# Fitting a helical minibinder to a MazEF toxin

The surface this binder covers runs from a loop bearing a tryptophan, across largely nonpolar strands, to a helical stretch rich in leucine near the C-terminus. It belongs to an mRNA-degrading endonuclease from Micromonosporaceae, the toxin of a MazEF toxin-antitoxin module.

Target sequence: MMTSSPVVQGGIYWVTDTDISLPPNHDRKTHPRRPVVVLTGPDTNSHAGWRFVLVAPISSESTRKTVYCVKLSAGEGNVASKCWVRVPAVQPLMKDQLTDMIGILPAQRLEEIQARLWQYLGLVDLDEPTQ

The binder has 80 residues and three helices.

Starting sequence: DRREVRRMRIRAYALGILQFQVEYFKEEKGSDKDYKRAKRVMEIVEALLAETKDDDSEASKFFREKLQKLKEILKELLAQ

Modelled complex:
Amino acid sequence: MMTSSPVVQGGIYWVTDTDISLPPNHDRKTHPRRPVVVLTGPDTNSHAGWRFVLVAPISSESTRKTVYCVKLSAGEGNVASKCWVRVPAVQPLMKDQLTDMIGILPAQRLEEIQARLWQYLGLVDLDEPTQ
Amino acid sequence: DRREVRRMRIRAYALGILQFQVEYFKEEKGSDKDYKRAKRVMEIVEALLAETKDDDSEASKFFREKLQKLKEILKELLAQ
């Protein structure tokens, strides 16, 4: 890990798979490391006295996606293949658990992830017609 | 200390989620649903400020600083 570079909002990083909570357990057997996207902003990410960032894990497994997942095409944020940002699995990680940066998502994609998080948190009702 | 790390991990999660919720409320204007939801979030922010008021660690000071900014935003929104 390079300690001279602050963690970037929207940055996609490798983490050791066992550092991330992502059911079901069988995915862990085939993935020694996993990409995550950082959702916290620069104030949090750069603060020396604060050890944590908020991340959402990324998975190529399509059978576990929900309506809240955000699909990424190959090349977006430098991901190698089609995959999904698993918004329901948003969770804190320590900054020093992030290893190599893969790439950075464009701001529009971060806005989509935020909108899905708002839906997941119940702020935008999925069961109601548009309000 | 493992207990302190676990406690700070939980606080990091809470802070991140509260920041996203408050950002939503800044985007929405004046519905009764959103007012009630923002009021519940304010109660959580106030509880966390109270819970941590005597913790002088740098991490806790940062946590309360961020919560106080969220509280100020929520006060303005709820006064509408």

Every structure and outcome described here is computed, not measured. Each step makes one or more swaps in the best design so far and is judged against it. Swapped residues always belong to the binder, as do helices 1, 2 and 3.

## The target's Trp50 loop and the binder's helix 2

What happens when we swap alanine 59 to glutamate, in helix 3?

Result: Predicted binding is improved, and Glu59 is kept. Alanine only rests against the target's Trp50. Glutamate preserves that contact and reaches the neighboring Arg51, forming a salt bridge with its side chain and a hydrogen bond to its backbone. The binder's Glu4 also pairs with Arg51, and its Leu15 meets Trp50. Matching the arginine's positive charge probably explains the gain.

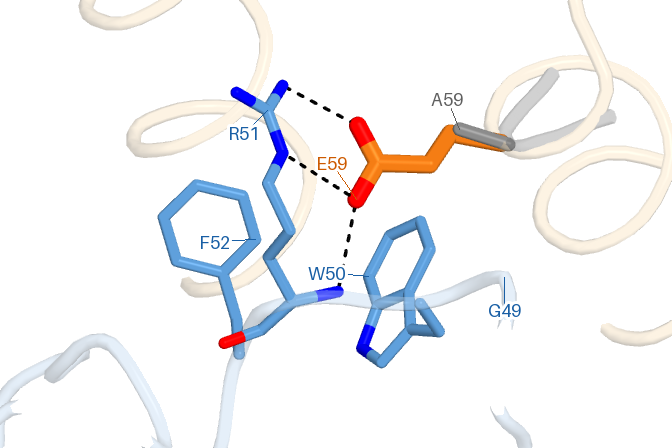
Alanine 59 to glutamate, with the old side chain gray, the new one orange, and the target's Gly49, Trp50, Arg51 and Phe52 blue. These views use one predicted model apiece and draw its polar contacts as dashes; only those that persist from model to model count as bonds in the text.

What about arginine 37 to lysine, in helix 2, which preserves the charge?

Result: Lysine comes out ahead in the prediction and is carried forward. Arginine hydrogen-bonds to the backbone of the target's Gly122 and Leu123 and leans on Leu123, whereas lysine keeps only the bond to Gly122. These contacts do not explain the improvement.

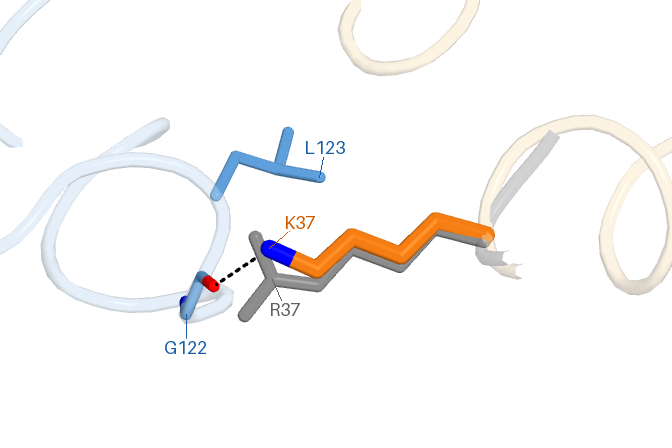
Arginine 37 to lysine, beside the target's Gly122 and Leu123.

How does methionine 8 to asparagine fare in helix 1?

Result: Computed binding goes down sharply, so Met8 stays. Methionine lies against the target's Trp50 and Phe52, while the shorter, polar asparagine reaches only Phe52. Nearby, the binder's Glu4, Leu15 and Glu58 lose their contacts with the target's Arg51, Trp50 and Gly49, respectively. A long, flexible, nonpolar side chain seems to help seat the binder on this loop.

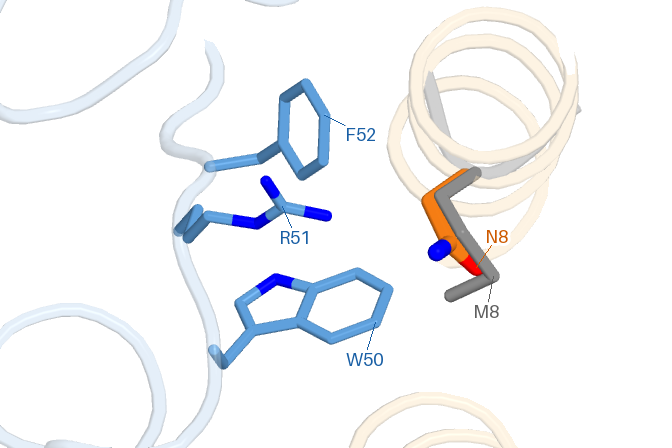
Methionine 8 to asparagine, with the target's Trp50, Arg51 and Phe52.

What follows from tyrosine 35 to valine, in helix 2?

Result: The swap is disfavored by the calculation and is set aside. Neither residue has a lasting contact with the target, so the interface offers no explanation.

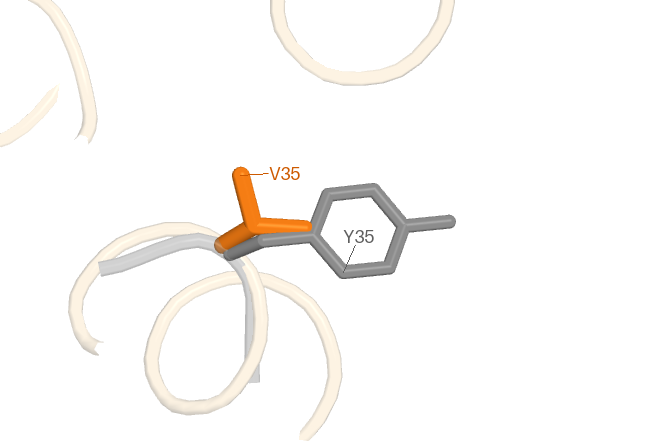
Tyrosine 35 to valine, with no target residue near enough to be drawn.

## The binding faces of helices 1 and 3

What if one step combines arginine 9 to histidine, tyrosine 13 to arginine, glutamate 59 to proline and phenylalanine 62 to aspartate?

Result: Predicted binding is greatly reduced, and none is kept. Beforehand, the binder's Arg9 contacts the target's Phe52 and Pro92, and its Tyr13 covers the target's Val90 through Pro92. In helix 3, Glu59 pairs with the target's Arg51, and Phe62 meets its His47 and Trp50. The variant cannot be placed reliably, so its contacts are unknown. Replacing rings with charges could hurt, as could proline in a helix, but no single swap can be blamed.

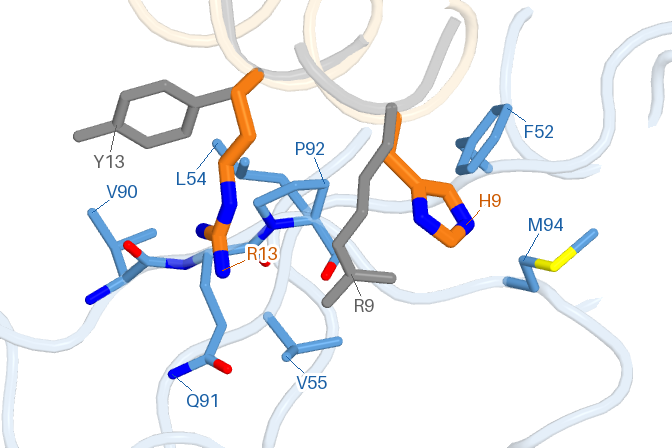
Tyrosine 13 to arginine and arginine 9 to histidine, laid onto the earlier design's pose near the target's Phe52, Val90, Gln91 and Pro92.

How do alanine 12 to glutamine, phenylalanine 20 to tryptophan, glutamate 59 to aspartate and phenylalanine 62 to histidine do together?

Result: The set comes out far behind in the prediction and is dropped. In the best design so far, Ala12 sits against the target's Trp50 and Phe52, and Phe20 nestles among the target's Leu39, Leu54, Gln114 and Leu117. Larger residues may crowd both sites, while aspartate shortens the reach toward the target's Arg51 and histidine offers its Trp50 a more polar ring. These remain guesses, since the variant's position on the target is uncertain.

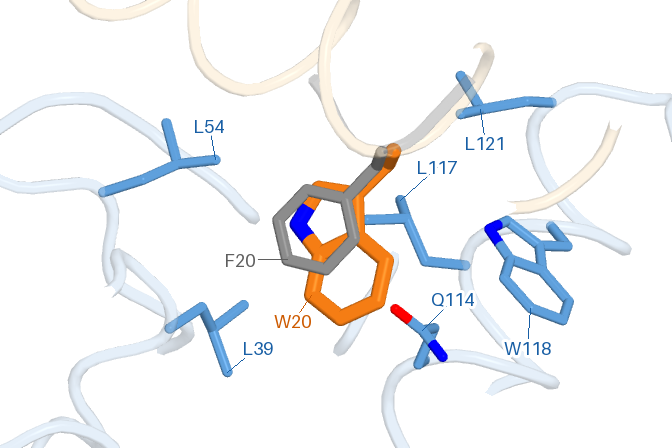
Phenylalanine 20 to tryptophan, superimposed on the earlier design's pose among the target's Leu39, Leu54, Gln114, Leu117 and Trp118.

What should we expect from leucine 15 to proline with tyrosine 24 to arginine, both in helix 1?

Result: The pair is predicted to be severely damaging and is discarded. Leu15 touches the target's Trp50, while Tyr24 lies across the target's Trp118, Leu123 and Val124 and hydrogen-bonds to the Leu123 backbone. After the swaps, no dependable arrangement emerges. Proline, which lacks a backbone amide hydrogen, may kink the helix, and arginine may suit the nonpolar patch poorly. This step cannot separate the two.

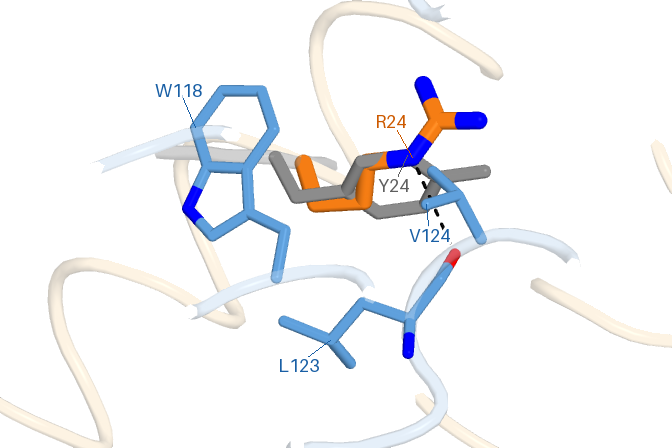
Tyrosine 24 to arginine, beside the target's Trp118, Leu123 and Val124.

And phenylalanine 25 to isoleucine, in helix 1, with glutamate 59 to asparagine?

Result: Computed binding goes down steeply, and neither swap is retained. The binder's Phe25 rests on the target's Leu123, and its Glu59 pairs with the target's Arg51. Isoleucine lacks the broad ring, and neutral asparagine cannot form a salt bridge. Either loss could matter, but the modelled complex is too uncertain to show new contacts.

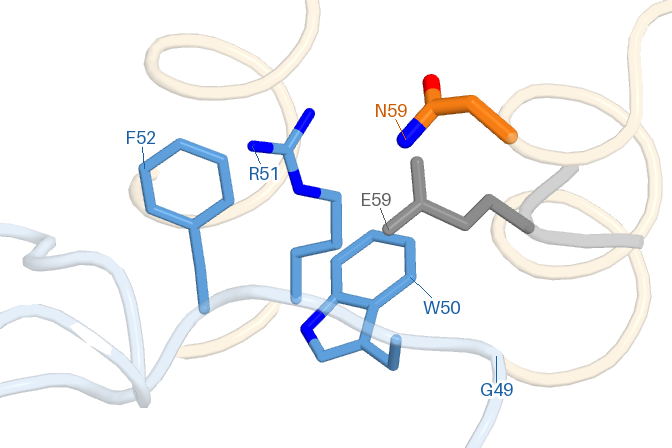
Glutamate 59 to asparagine, with the target's Gly49 through Phe52.

## Around the target's Trp118, Pro92 and Leu123

Where do glutamate 23 to lysine, in helix 1, and aspartate 34 to leucine, in helix 2, take us?

Result: Together they are favored by the calculation, and both join the best design so far. Lys23 lies against the target's Trp118, as glutamate does. Asp34 has no stable partner on the target, while Leu34 just grazes the target's Leu123. Lysine can suit an aromatic ring, and shedding negative charge may help near the target's acidic tail, but neither swap can be credited alone.

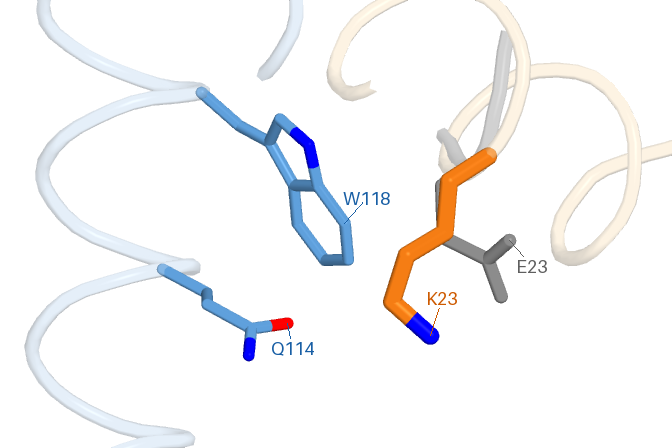
Glutamate 23 to lysine, near the target's Gln114 and Trp118.

What does tyrosine 35 to valine do in this background?

Result: Predicted binding is essentially unchanged, and Tyr35 stays. Again, neither side chain holds a contact with the target. The earlier penalty is absent, which suggests that the effect depends on the surrounding sequence.

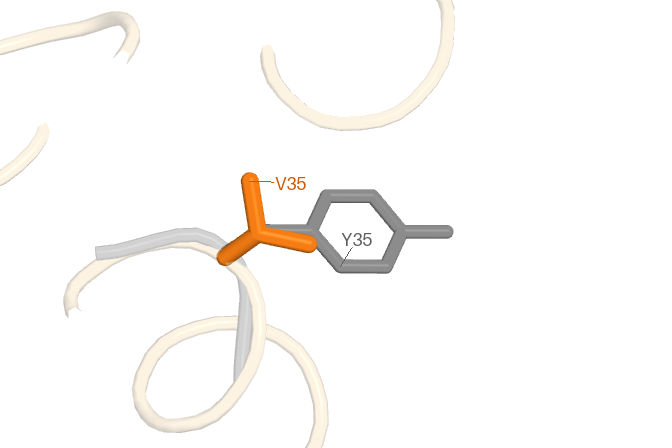
Tyrosine 35 to valine, with no target residue within drawing range.

How does the design respond to tyrosine 13 to isoleucine, glutamate 27 to asparagine, phenylalanine 62 to tyrosine and phenylalanine 63 to leucine?

Result: The combination is strongly disfavored by the calculation and is left behind. In helix 1, Ile13 keeps the target's Leu54 and Pro92 but loses its Val90 and Gln91, and position 27 still only brushes the target's Trp118. In helix 3, Tyr62 and Leu63 both retain the target's Trp50, and Tyr62 adds a hydrogen bond to its Thr44. The binder's Val5 and Lys23 also gain contacts, with the target's Met94 and Gln114. Losing the rings at positions 13 and 63 may outweigh these additions, though no swap is isolated.

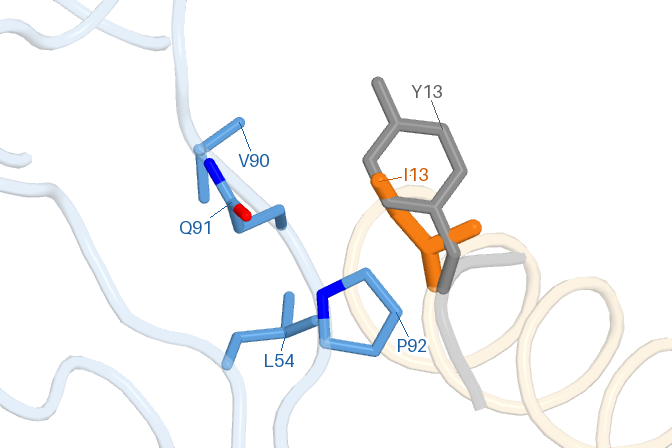
Tyrosine 13 to isoleucine, with the target's Leu54, Val90, Gln91 and Pro92.

What comes of arginine 9 to methionine, glutamine 21 to lysine, tyrosine 35 to valine and lysine 37 to tyrosine?

Result: Computed binding goes up, and all four are carried forward. Met9 stays on the target's Phe52 and Pro92, giving up arginine's hydrogen bond to the Pro92 backbone. Lys21 keeps glutamine's contact with the target's Leu123 and adds its Leu121. Tyr37 trades the bond to the target's Gly122 for packing against its Leu123 and Leu126, while Val35 remains off the interface.

The target's Asp127 now accepts a hydrogen bond from the binder's Tyr24, although it also sits near the like charge of the binder's Glu28. Fuller coverage of the leucines is a plausible reason for the gain, but the credit belongs to the group.

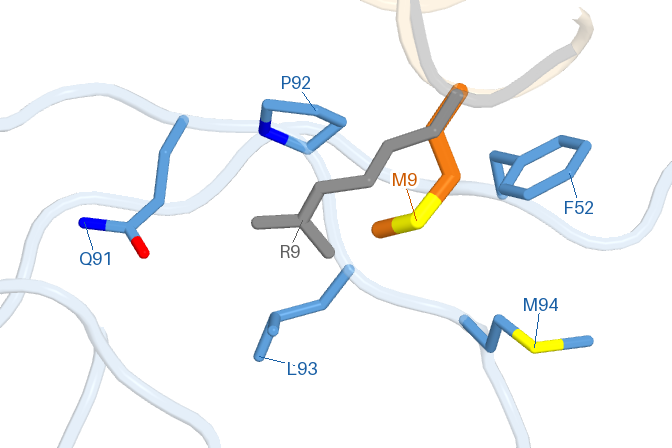
Arginine 9 to methionine, with the target's Phe52 and Gln91 through Met94.

## Along helix 1

What does an extra methylene do, in valine 5 to isoleucine?

Result: It is predicted to be tolerated, with no clear gain, so Val5 remains. Both side chains merely skim the target's Arg51, Phe52 and Met94, as might be expected at the rim of an interface.

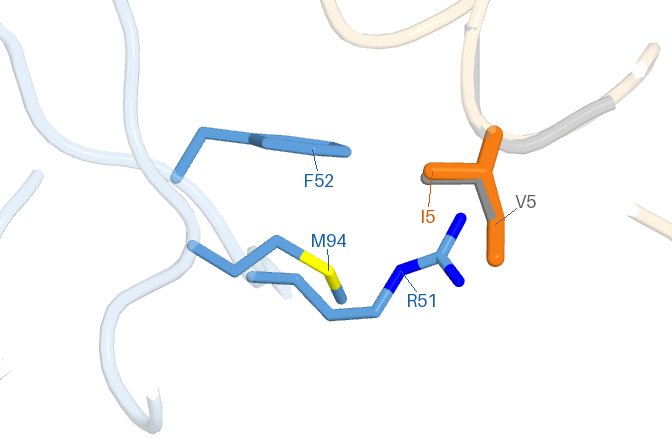
Valine 5 to isoleucine, near the target's Arg51, Phe52 and Met94.

How about a ring midway along the helix, with isoleucine 17 to tyrosine?

Result: Predicted binding is sharply reduced, and Ile17 is retained. Isoleucine sits against the target's Leu121, whereas the tyrosine variant has no trustworthy placement. The likeliest reading is that this nonpolar space cannot accommodate a longer ring tipped with a hydroxyl.

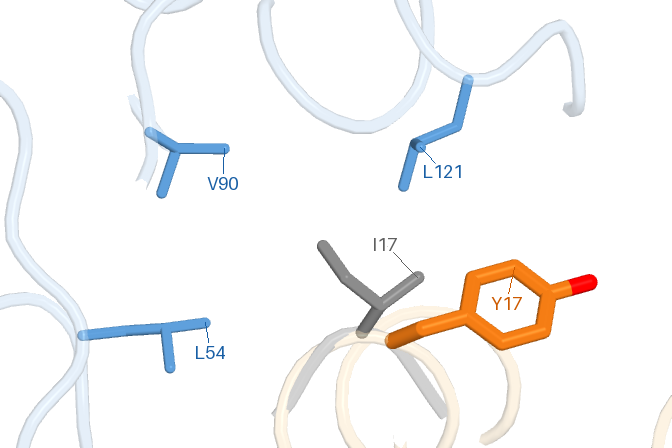
Isoleucine 17 to tyrosine, overlaid on the earlier design's pose beside the target's Leu54, Val90 and Leu121.

What happens if we reverse a charge, swapping glutamate 27 to arginine?

Result: The variant comes out about level in the prediction and is not adopted. Arginine settles against the target's Trp118, which glutamate hardly reaches, and the binder's Lys23 gains a hydrogen bond to the target's Gln114. Meanwhile, the target's Asp127 parts from both the binder's Tyr24 and its like-charged Glu28. Gains and losses may simply cancel.

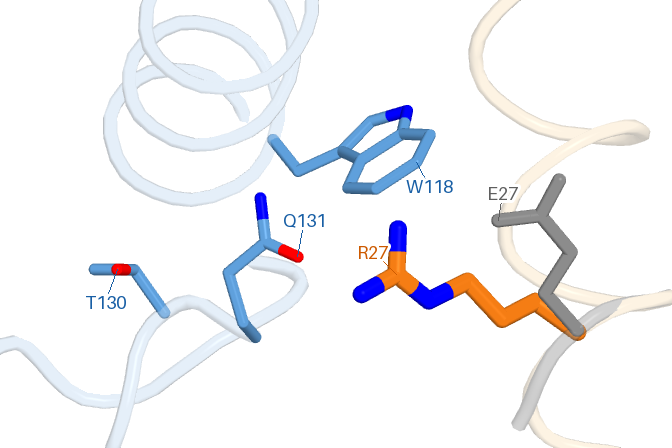
Glutamate 27 to arginine, with the target's Trp118, Thr130 and Gln131.

What about methionine 8 to leucine, one nonpolar residue for another?

Result: The swap is predicted to be highly damaging, and Met8 stays. Like asparagine, leucine keeps the target's Phe52 but loses its Trp50, and the salt bridge from the binder's Glu4 to the target's Arg51 disappears again. Since polar and nonpolar replacements behave alike, methionine's reach and flexibility probably matter beyond its hydrophobicity.

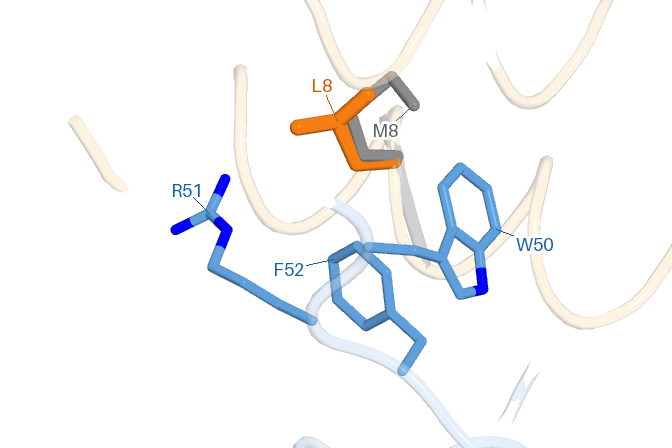
Methionine 8 to leucine, beside the target's Trp50, Arg51 and Phe52.

How does lysine 21 to methionine fare, with similar length and no charge?

Result: It comes out behind in the prediction, so Lys21 is kept. Lysine spans the target's Leu121 and Leu123, while methionine touches only Leu123. Among other shifts, the binder's Tyr24 stops packing against the target's Asp127, and its Ser31 loses a hydrogen bond to the target's Leu126 backbone. A new salt bridge from the binder's Lys33 to the target's Glu128 apparently does not compensate.

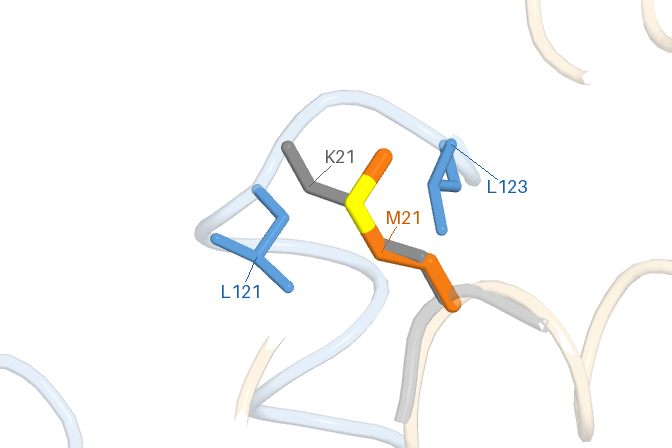
Lysine 21 to methionine, with the target's Leu121 and Leu123.

## The whole interface

The best design overall comes out far ahead of the start in the prediction, and its complex is modelled with confidence. It differs from the start by Met9, Lys21, Lys23, Leu34, Val35, Tyr37 and Glu59.

Final sequence: DRREVRRMMIRAYALGILQFKVKYFKEEKGSDKLVKYAKRVMEIVEALLAETKDDDSEESKFFREKLQKLKEILKELLAQ

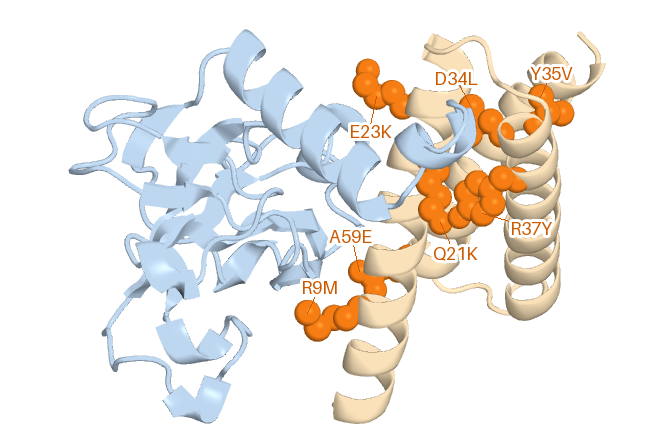
The final complex, with the target pale blue, the binder pale orange and the side chains that differ from the start as orange spheres.

At the target's Trp50 and Phe52, the predictions favor a nonpolar enclosure built from a long methionine at binder position 8, a small residue at 12, and aromatic rings at 62 and 63. Glutamate at 59 complements the target's adjacent Arg51.

Across the middle, they favor Tyr13 over the target's Pro92, a compact Ile17 against its Leu121, and Phe20 beside its Leu39 and Leu117. Around the target's Trp118 and Leu123, the preferred binder presents the rings of Tyr24, Phe25 and Tyr37 and the long side chains of Lys21 and Lys23. Single swaps support the choices at 8, 17, 21 and 59, while the others rest on contacts and grouped swaps.

The predictions argue against shortening Met8, putting tyrosine at 17 or replacing Lys21 with methionine. More tentatively, they favor keeping proline out of the binding helices and leaving the interface's aromatic rings in place.